How does a small protein grip a surface that is both strongly acidic and studded with aromatic rings? Carboxylates invite positive partners but are costly to take out of water, while rings and exposed strand edges ask for a close fit. That is the problem posed by the ribonuclease E inhibitor RraB from Alphaproteobacteria.

The target sequence is MSDETWDWAEQRRDTEFTYAELKKEAGIAPGTVITLDLQFLPAETDSDEEAFMKALSSFGYDVNRYEEDDTVEATVEGVPFTIEDIWVHEERTTKIALARGFAPDGWGFWDPNDDSDEDDADDE

The starting minibinder, 66 residues long, is QKKGFSRKEIKRLSRELYKYYRREVAYIKDPKEAFRLLYRKAQKELKEIVGYEPKYIPFLGGLFRR

The two are predicted to dock like this:
Amino acid sequence: MSDETWDWAEQRRDTEFTYAELKKEAGIAPGTVITLDLQFLPAETDSDEEAFMKALSSFGYDVNRYEEDDTVEATVEGVPFTIEDIWVHEERTTKIALARGFAPDGWGFWDPNDDSDEDDADDE
Amino acid sequence: QKKGFSRKEIKRLSRELYKYYRREVAYIKDPKEAFRLLYRKAQKELKEIVGYEPKYIPFLGGLFRR
């Protein structure tokens, strides 16, 4: 599928909706610097995983593959939690994916204030 | 005892919980209510499994794609 036939308006609406709801439900302050994970699934029988991963790497993304479902993941650090900063990466990686037979399957991130293993050791 | 779930393991668990609960909310017409229910159920179960509140925000983009 080419980016000319992709419903970019729908994807943008999903991102705007998700950002607004996460800000409300998770309490993430706008502009908080995050590490963004974007995920993609093969969408065509002739998808080219190797070419997709190589292209993502050439743009500087950290690339992972999940063997259980053939998900390809692009990770980028230092992204401000704003619609536009997320969208820049979402649009770029989606264009790369569509040219190689992959489709976007969502995004996620770590809260930069993640203290799951080091939370408040100095609370005492 | 499962202290020290790695970030990769937590991300994997979160992704699977997100996919599971996405199916439960598929019939909810109000997208804000669907998102709220999905997010809260997935985060609650993730906390129960790992024993603390993880700071990984699940993959919720594309939830309402046709």
């Amino acid at each position: 599928m080419s980016d000319e036939t992709w419903d970019w308006a729908e994807q943008r609406r999903d991102t705007e909706f998700t950002y607004a709801e996460l800000k409300k439900e998770a309490g993430i302050a706008p502009g908080t610097v995050i590490t963004l994970d974007l995920q993609f699934l093969p969408a065509e029988t002739d998808s080219d995983e190797e070419a997709f991963m190589k292209a993502l790497s050439s743009f500087g993304y950290d690339v992972n593959r999940y063997e259980e479902d053939d998900t390809v993941e692009a990770t980028v650090e230092g992204v401000p939690f704003t619609i536009e900063d997320i969208w820049v990466h979402e649009e770029r990686t989606t264009k790369i994916a569509l040219a190689r037979g992959f489709a976007p399957d969502g995004w996620g991130f770590w809260d930069p204030n993640d203290d799951s293993d080091e939370d408040d050791a100095d609370d005492e | 005892q499962k202290k020290g779930f790695s970030r990769k393991e937590i991300k994997r668990l979160s992704r699977e919980l997100y996919k599971y609960y996405r199916r439960e909310v598929a019939y909810i017409k109000d997208p804000k209510e669907a998102f709220r229910l999905l997010y809260r159920k997935a985060q609650k179960e993730l906390k129960e499994i790992v024993g603390y509140e993880p700071k990984y925000i699940p993959f919720l983009g594309g939830l309402f794609r046709r």

Every structure here, and every judgment about binding, is a computed prediction rather than a measurement.

The binder meets the target with two helices and a C-terminal loop. Each mutant is compared with the parent, the best design so far. Mutated residues are always the binder's, and the partners they touch are the target's.

What does L60F/F64E do, given that Leu60 only grazes the target's Trp107 and Phe64 rests on Phe17? The mutant scores level with the parent and is not kept. Phe60 makes little contact, and Glu64 still lies against Phe17, though near the like charge of Asp14. A ring at 64 seems dispensable here.

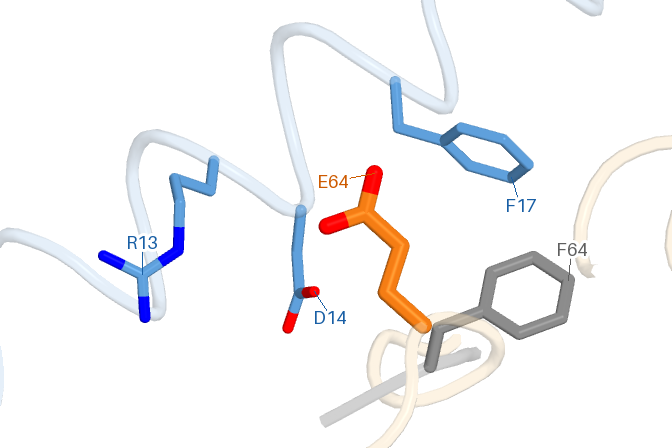
F64E near the target's Arg13, Asp14 and Phe17, with the old binder overlaid on the new pose; the old side chain is gray, the new one orange and target residues blue. Throughout, dashed lines are the polar contacts of just the one model drawn; a bond that most other predictions lack is treated as absent in the text.

How about R36H/Y52L, where Arg36 leans on the target's Glu25 and Tyr52 brushes Ser116 and Asp117? Predicted binding is essentially unchanged, so the parent stays. His36 hydrogen-bonds to Glu21 and Glu25, while Leu52 has no lasting contact. The new bonds may only repay the loss of a positive charge.

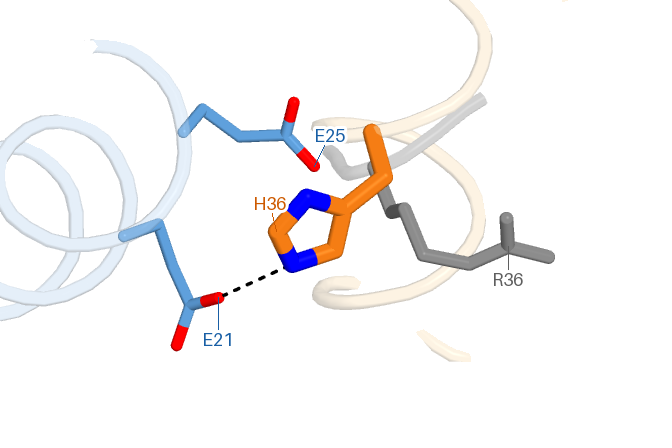
R36H with the target's Glu21 and Glu25.

Arg7 lies against the target's Trp110, and Phe59 against Trp107, so what follows from R7E/F59P? This mutant outperforms the parent in silico and replaces it. The pose shifts, and the binder's Arg12 loses its salt bridge to Glu68. Glu7 keeps the Trp110 contact, while Pro59 settles against Asp37, Gln39 and the strand from Gly106 to Gly108. A compact, rigid ring plausibly fits this sheet well, although the two mutations cannot be separated.

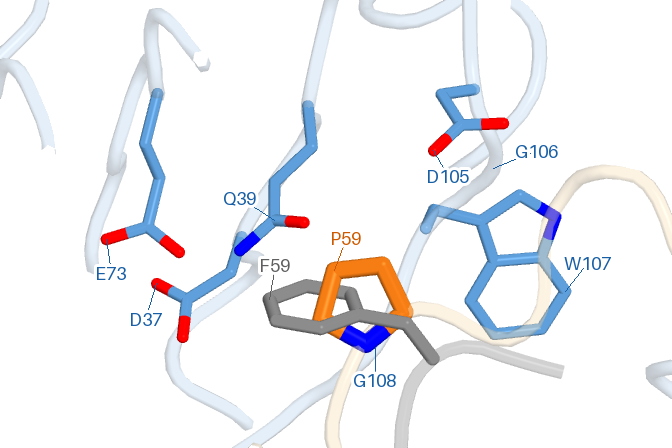
F59P among the target's Asp37, Gln39, Gly106, Trp107 and Gly108.

What happens with Y56Q/F64Y, when Tyr56 hydrogen-bonds to the target's Asp37 and covers Phe109 and Trp110, and Phe64 touches Phe17? By the model, the mutant is less likely to bind. Gln56 retains only Trp110, and Tyr64 leaves Phe17, just skimming Asp14. Since position 64 has already tolerated a change, the lost tyrosine at 56 is the likelier cause.

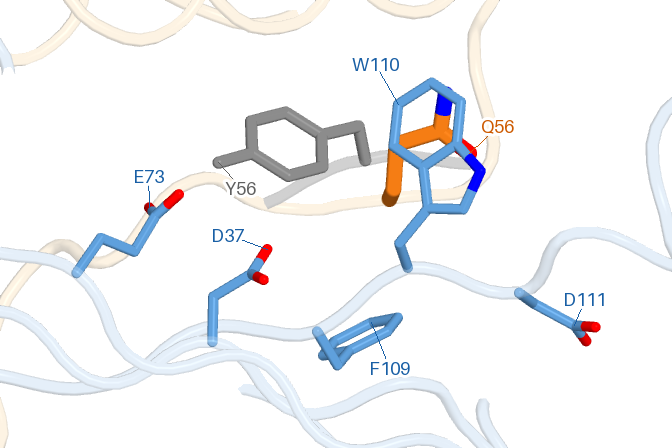
Y56Q beside the target's Asp37, Phe109 and Trp110.

Ile57 touches the target's Leu22 and pairs its backbone with Phe109, while Pro59 sits on the sheet; how does I57M/P59F fare? It is predicted to weaken binding. Met57 preserves the pairing but trades Leu22 for Ala26. Phe59 bonds to the Trp107 backbone and meets Thr18, giving up proline's broad footprint, which may be worth more.

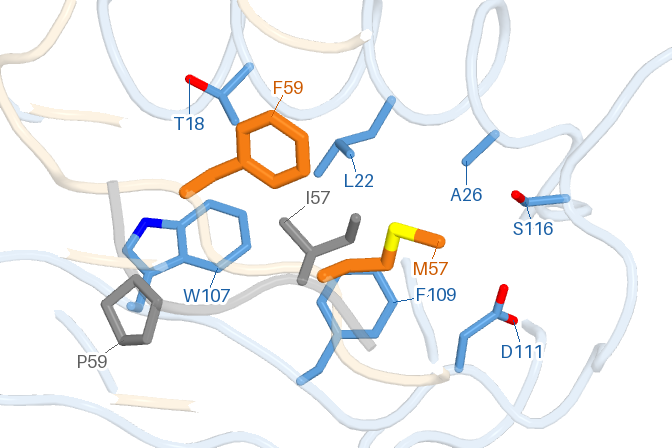
I57M/P59F with the target's Thr18, Leu22, Ala26, Trp107 and Phe109.

And R40Y/P59N, which changes that same proline along with the arginine that bridges to the target's Glu25? It scores below the parent. Tyr40 finds no stable partner, and Asn59 hydrogen-bonds to Thr18 and the Trp107 backbone. The pose moves, and the binder's Arg15 and Lys19 both let go of Asp69. The new hydrogen bonds apparently cannot make up for the broken ion pairs.

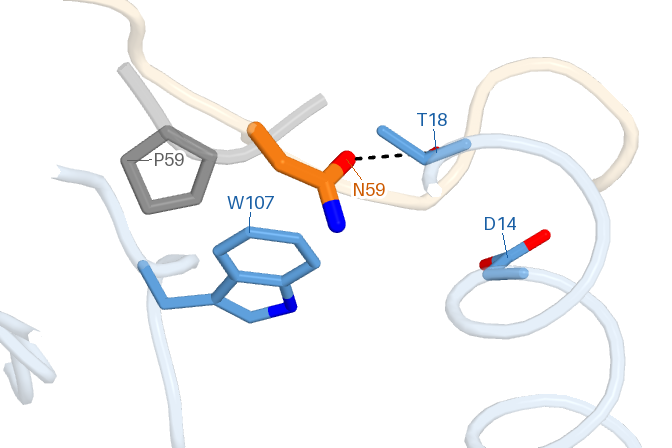
P59N near the target's Asp14, Thr18 and Trp107, with the old binder overlaid on the new pose.

Pro31 and Lys32 both touch the target's Phe17, and Lys32 also reaches Glu21, so what do the rings of P31F/K32W bring? The mutant underperforms badly in silico. Both rings keep the old partners, but the binder shifts, pulling its Phe35 off Glu25 and its Tyr39 off Ala26. Bulk at this end of the second helix probably unseats the rest of it.

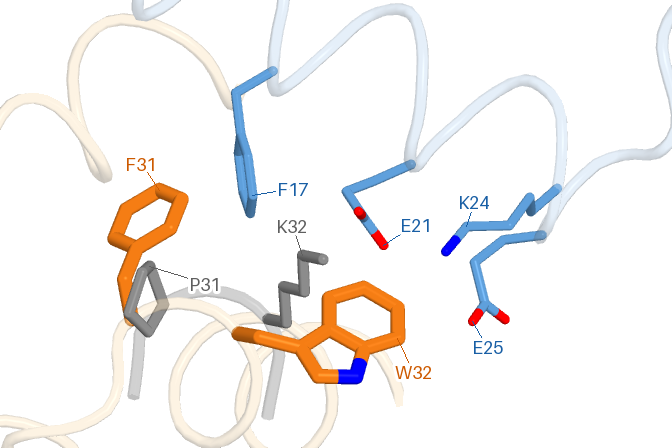
P31F/K32W facing the target's Phe17, Glu21, Lys24 and Glu25.

What of Y39R/K55R, given that Tyr39 lies on the target's Glu25 and Ala26, and Lys55 bonds to the Asp111 backbone and bridges to Asp114? This is expected to be a weaker binder. Arg55 keeps both bonds, but Arg39 makes only glancing contact, and the binder's Arg40 loses Glu25. Tyrosine's flat surface seems more useful at 39 than another charge.

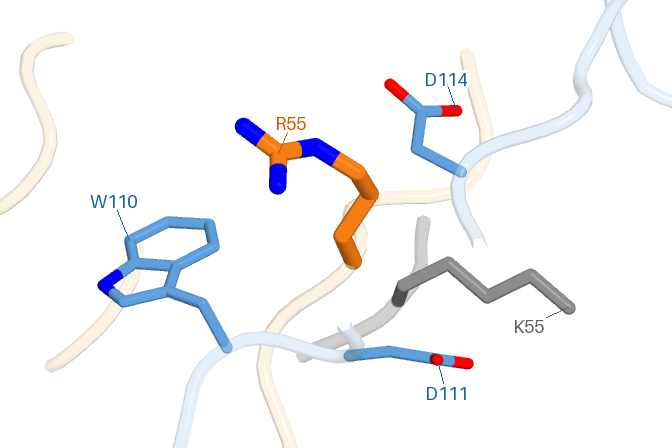
K55R with the target's Trp110, Asp111 and Asp114.

How does P59E/L60T compare, altering the proline on the sheet and a leucine that grazes the target's Asp105 and Trp107? The model makes it less likely to bind. Glu59 hydrogen-bonds to Trp107 and touches Thr18, while Thr60 contributes little. As with Asn59, the pose changes and the first helix loses its bridges to Asp69, suggesting that this loop helps position the whole binder.

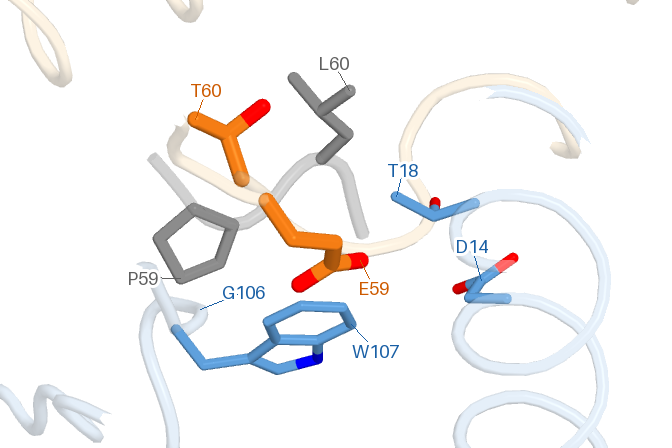
P59E/L60T near the target's Thr18, Gly106 and Trp107, with the old binder overlaid on the new pose.

Where does Y56L/L60D lead, changing that leucine and the tyrosine that spans the target's Asp37, Phe109 and Trp110? It scores far below the parent. Leu56 holds only Trp110, and Asp60 hovers by Asp105 without a firm contact. Losing the Asp37 bond while bringing acid toward acid could explain so large a drop.

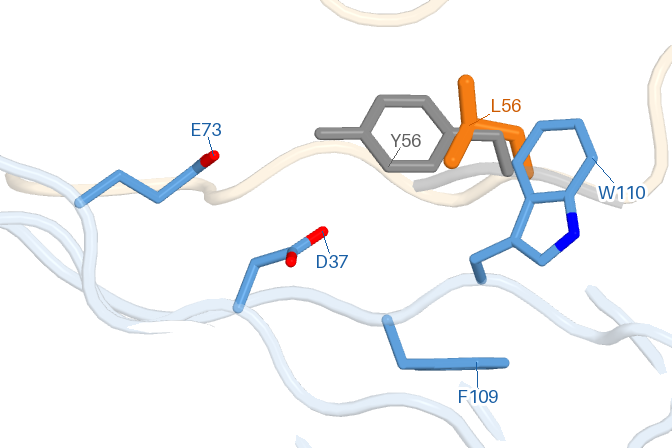
Y56L beside the target's Asp37, Phe109 and Trp110.

What about Y56W/G61H, which enlarges that tyrosine's ring and replaces a glycine bonded to the backbone of the target's Asp105? The prediction is weaker binding. Trp56 reproduces tyrosine's contacts, whereas His61 exchanges the backbone bond for packing on Asp14, Gly106 and Trp107. The binder's Pro59 also leaves Asp37. The loop may need glycine's freedom, though crowding by tryptophan is possible too.

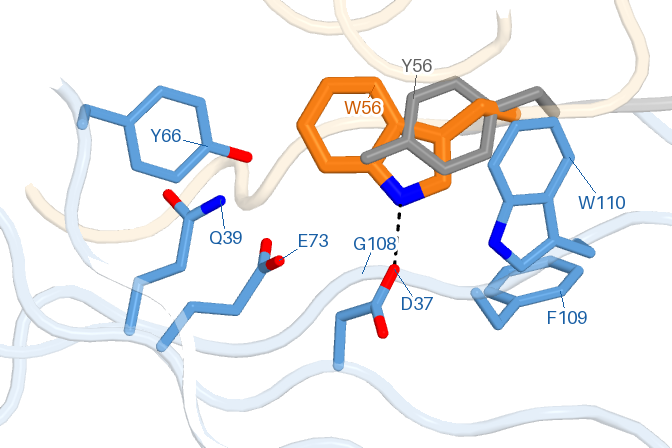
Y56W among the target's Asp37, Gly108, Phe109 and Trp110.

With Lys32 against the target's Phe17 and Glu21, and Pro59 on the sheet, what comes of K32I/P59L? It underperforms in silico. Ile32 keeps lysine's partners, but Leu59 is confined to Trp107. Hydrophobicity alone does not appear to replace proline's shape, although every substitution of Pro59 has come with a second mutation.

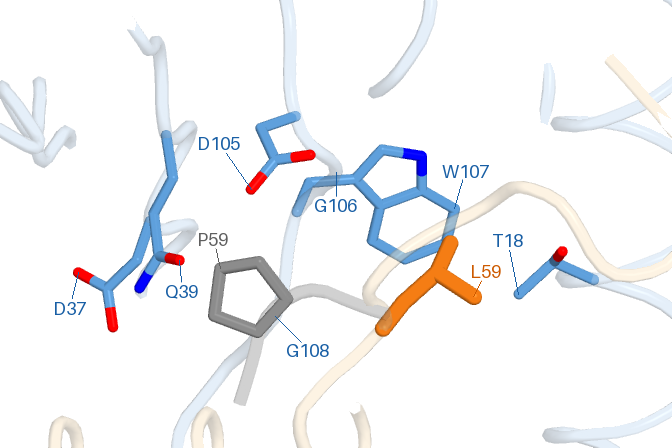
P59L with the target's Asp37, Gln39, Gly106, Trp107 and Gly108.

Lys19 bridges to the target's Asp69, and Pro58 scarcely meets Trp107 and Gly108; what does K19R/P58N do? It is predicted to strengthen binding and becomes the parent. Arg19 bridges to both Asp69 and Asp105, hydrogen-bonds to Thr71 and lies on Leu41. Asn58 bonds to Gln39 and packs against Gly108, as the binder's Pro59 leaves Asp37 and Gln39. Arginine's broad guanidinium and asparagine's amide both suit this polar face, and either may account for the gain.

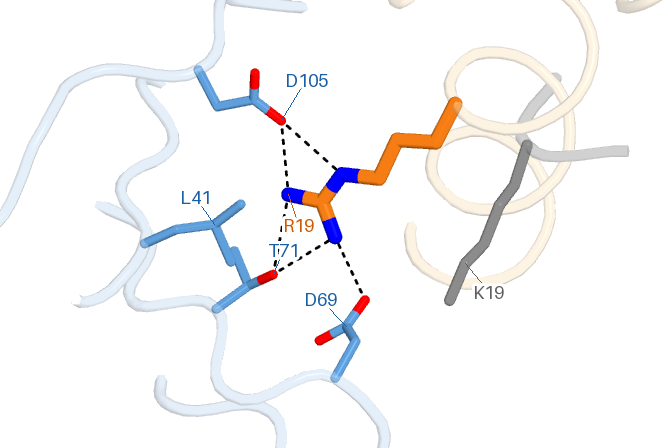
K19R among the target's Leu41, Asp69, Thr71 and Asp105.

What is the effect of R22Y/G61E, when Arg22 also bridges to the target's Asp105 and Gly61 lies lightly against Thr18? By the model, binding becomes much less likely, and no reliable pose emerges. There are no new contacts to interpret, but removing a salt bridge and putting an acid in place of glycine could both hurt on an acidic surface.

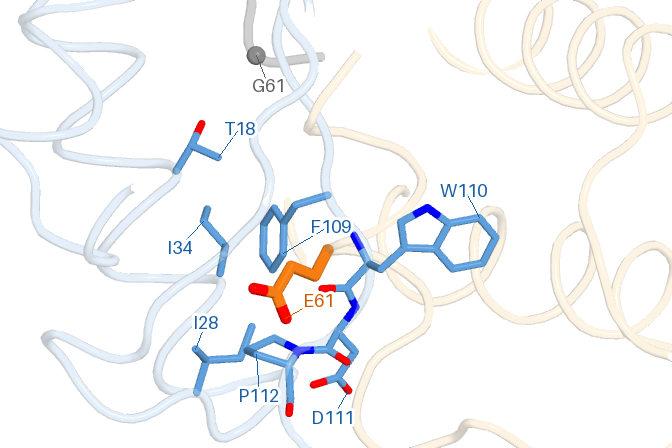
G61E, with the mutant overlaid on the parent's pose and target residues including Thr18, Phe109 and Trp110 drawn.

And R12Y/P54D, where Arg12 rests on the target's Glu68 and Pro54 has no regular partner? The mutant is expected to be a far weaker binder, and the model cannot place it with confidence. The parent's sparse contacts here do not explain this. A less positive charge, or a looser loop without the proline, might.

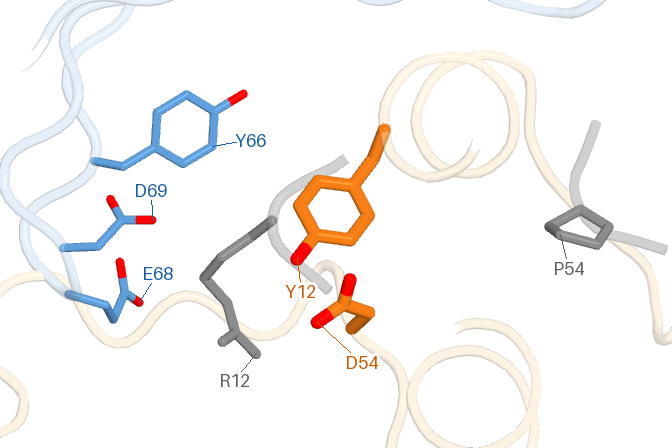
R12Y/P54D overlaid on the parent's pose, with the target's Tyr66, Glu68 and Asp69.

Leu60 skims the target's Gln39 and the stretch from Asp105 to Trp107, and Leu63 skims Asp14, so how does L60R/L63I rank? It scores below the parent. Neither new side chain gains a real hold, while the binder's Arg22 loses Asp105 and its Arg19 loses Leu41 and Thr71. Another arginine here may disturb those already in place.

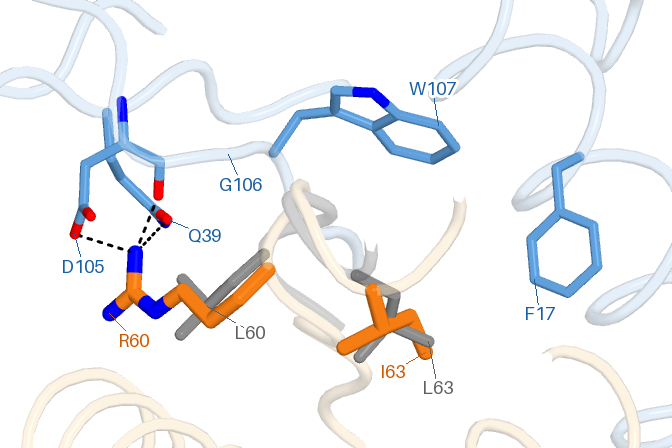
L60R/L63I near the target's Phe17, Gln39, Asp105, Gly106 and Trp107.

What does E7R/L60Q yield, with Glu7 lying on the target's Trp110 and Leu60 still only loosely engaged? It underperforms the parent in silico. Arg7 keeps Trp110 and bridges to Asp119, and Gln60 hydrogen-bonds to Gln39. These look like gains, so the contacts leave the result unexplained.

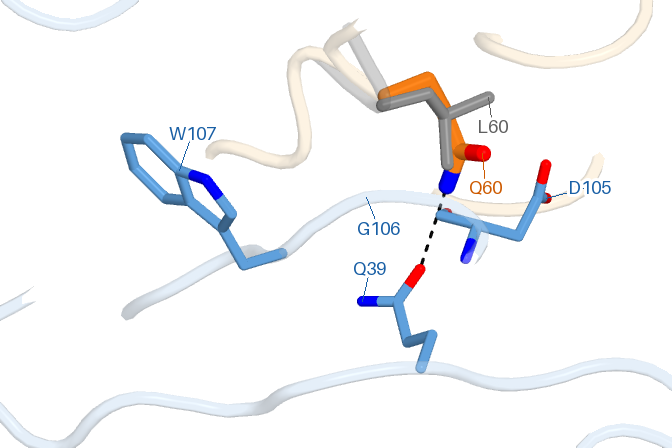
L60Q with the target's Gln39, Asp105, Gly106 and Trp107.

Arg15 bridges to the target's Asp69, bonds to Thr71 and lies on Tyr66, while Arg36 leans on Glu25; what follows from R15Y/R36D? It is predicted to weaken binding sharply. Tyr15 hydrogen-bonds to Asp105, but the Asp69 bridge is gone. Asp36 faces the like charge of Glu25, and the binder's Lys32, Phe35 and Tyr39 each lose a contact. Both helices probably suffer from the poorer charge match.

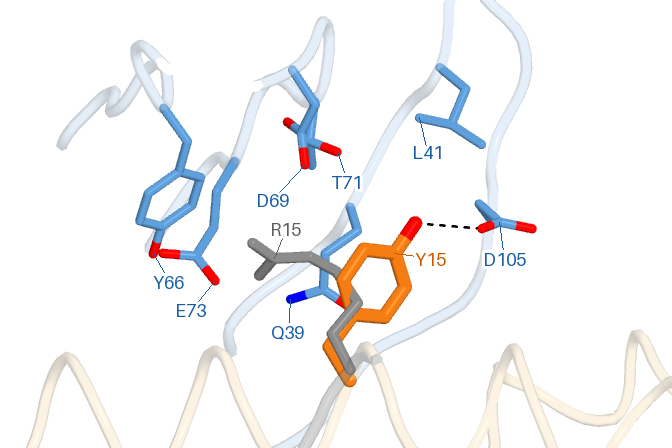
R15Y among the target's Gln39, Tyr66, Asp69, Thr71 and Asp105.

How does E7R/K32S fare, given Glu7 on the target's Trp110, and Lys32 on Phe17 and Glu21 near the positive Lys24? It outperforms the parent in silico and is kept. Arg7 stays on Trp110 and bridges to Asp117, while Ser32 hydrogen-bonds to Glu21 without the repulsion from Lys24. The binder's Leu60 and Gly61 also gain backbone bonds to Trp107. E7R has now appeared in both a losing and a winning mutant, so its partner mutation seems to matter, but neither change is tested alone.

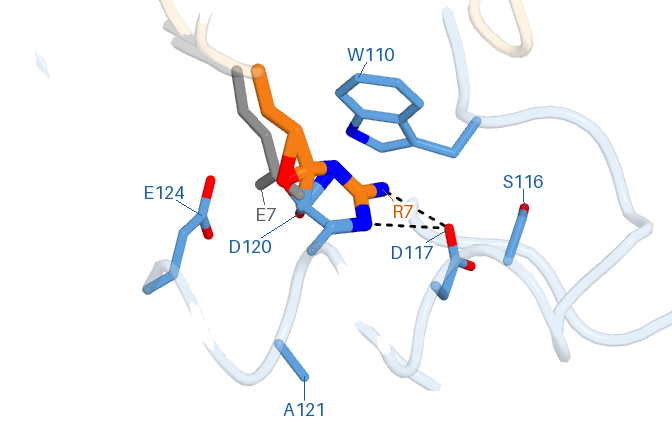
E7R near the target's Trp110, Ser116 and Asp117.

This mutant is the best design overall, scoring far above the start with a confidently predicted interface. Position 7 is arginine again, so the net change is K19R/K32S/P58N/F59P.

Its sequence is QKKGFSRKEIKRLSRELYRYYRREVAYIKDPSEAFRLLYRKAQKELKEIVGYEPKYINPLGGLFRR

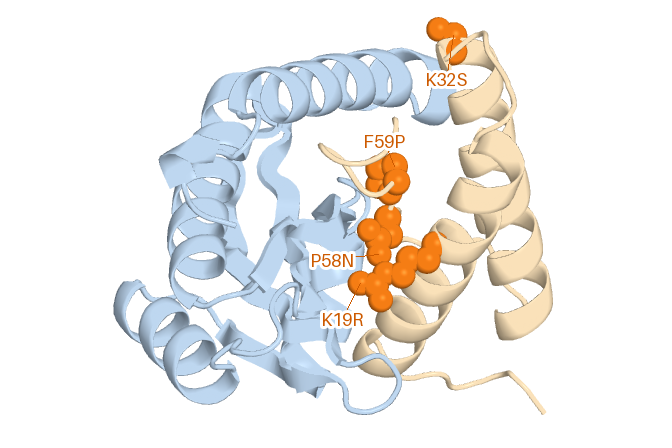
The final complex, with the target pale blue, the binder pale orange and side chains that differ from the start as orange spheres.

What, then, does this target want? On the binder's first helix, the predictions favor long, positive side chains: Lys11 for the target's Asp37 and Glu73, Arg15 and Arg19 for Asp69, Arg19 and Arg22 for Asp105, and Arg12 beside Glu68. Arg7 and Ile10 help cover the target's Trp110.

On the second helix they favor compact residues, Pro31 against the target's Phe17 and Ser32 bonded to Glu21. The rings of Phe35 and Tyr39 then lie along the target's helix, and Arg40 pairs with its Glu25.

In the loop they favor backbone bonds from Lys55, Ile57, Leu60 and Gly61 to the target's Asp111, Phe109 and Trp107. Position 56 suits a ring that can hydrogen-bond to Asp37, and 58 an amide for Gln39. Proline remains the choice at 59, though it finally rests on the target's Thr18 and Leu22. Positions 52 and 64 appear more forgiving.

Although mutations come in pairs and blame is uncertain, the predictions disfavor bulky rings at 31 and 32 together, acids at 36, 60 or 61, and giving up Tyr56, Gly61 or the arginines at 12, 15 and 22. Added positive charge is no guarantee either, since it seems to help only where it reaches a partner without displacing its neighbors.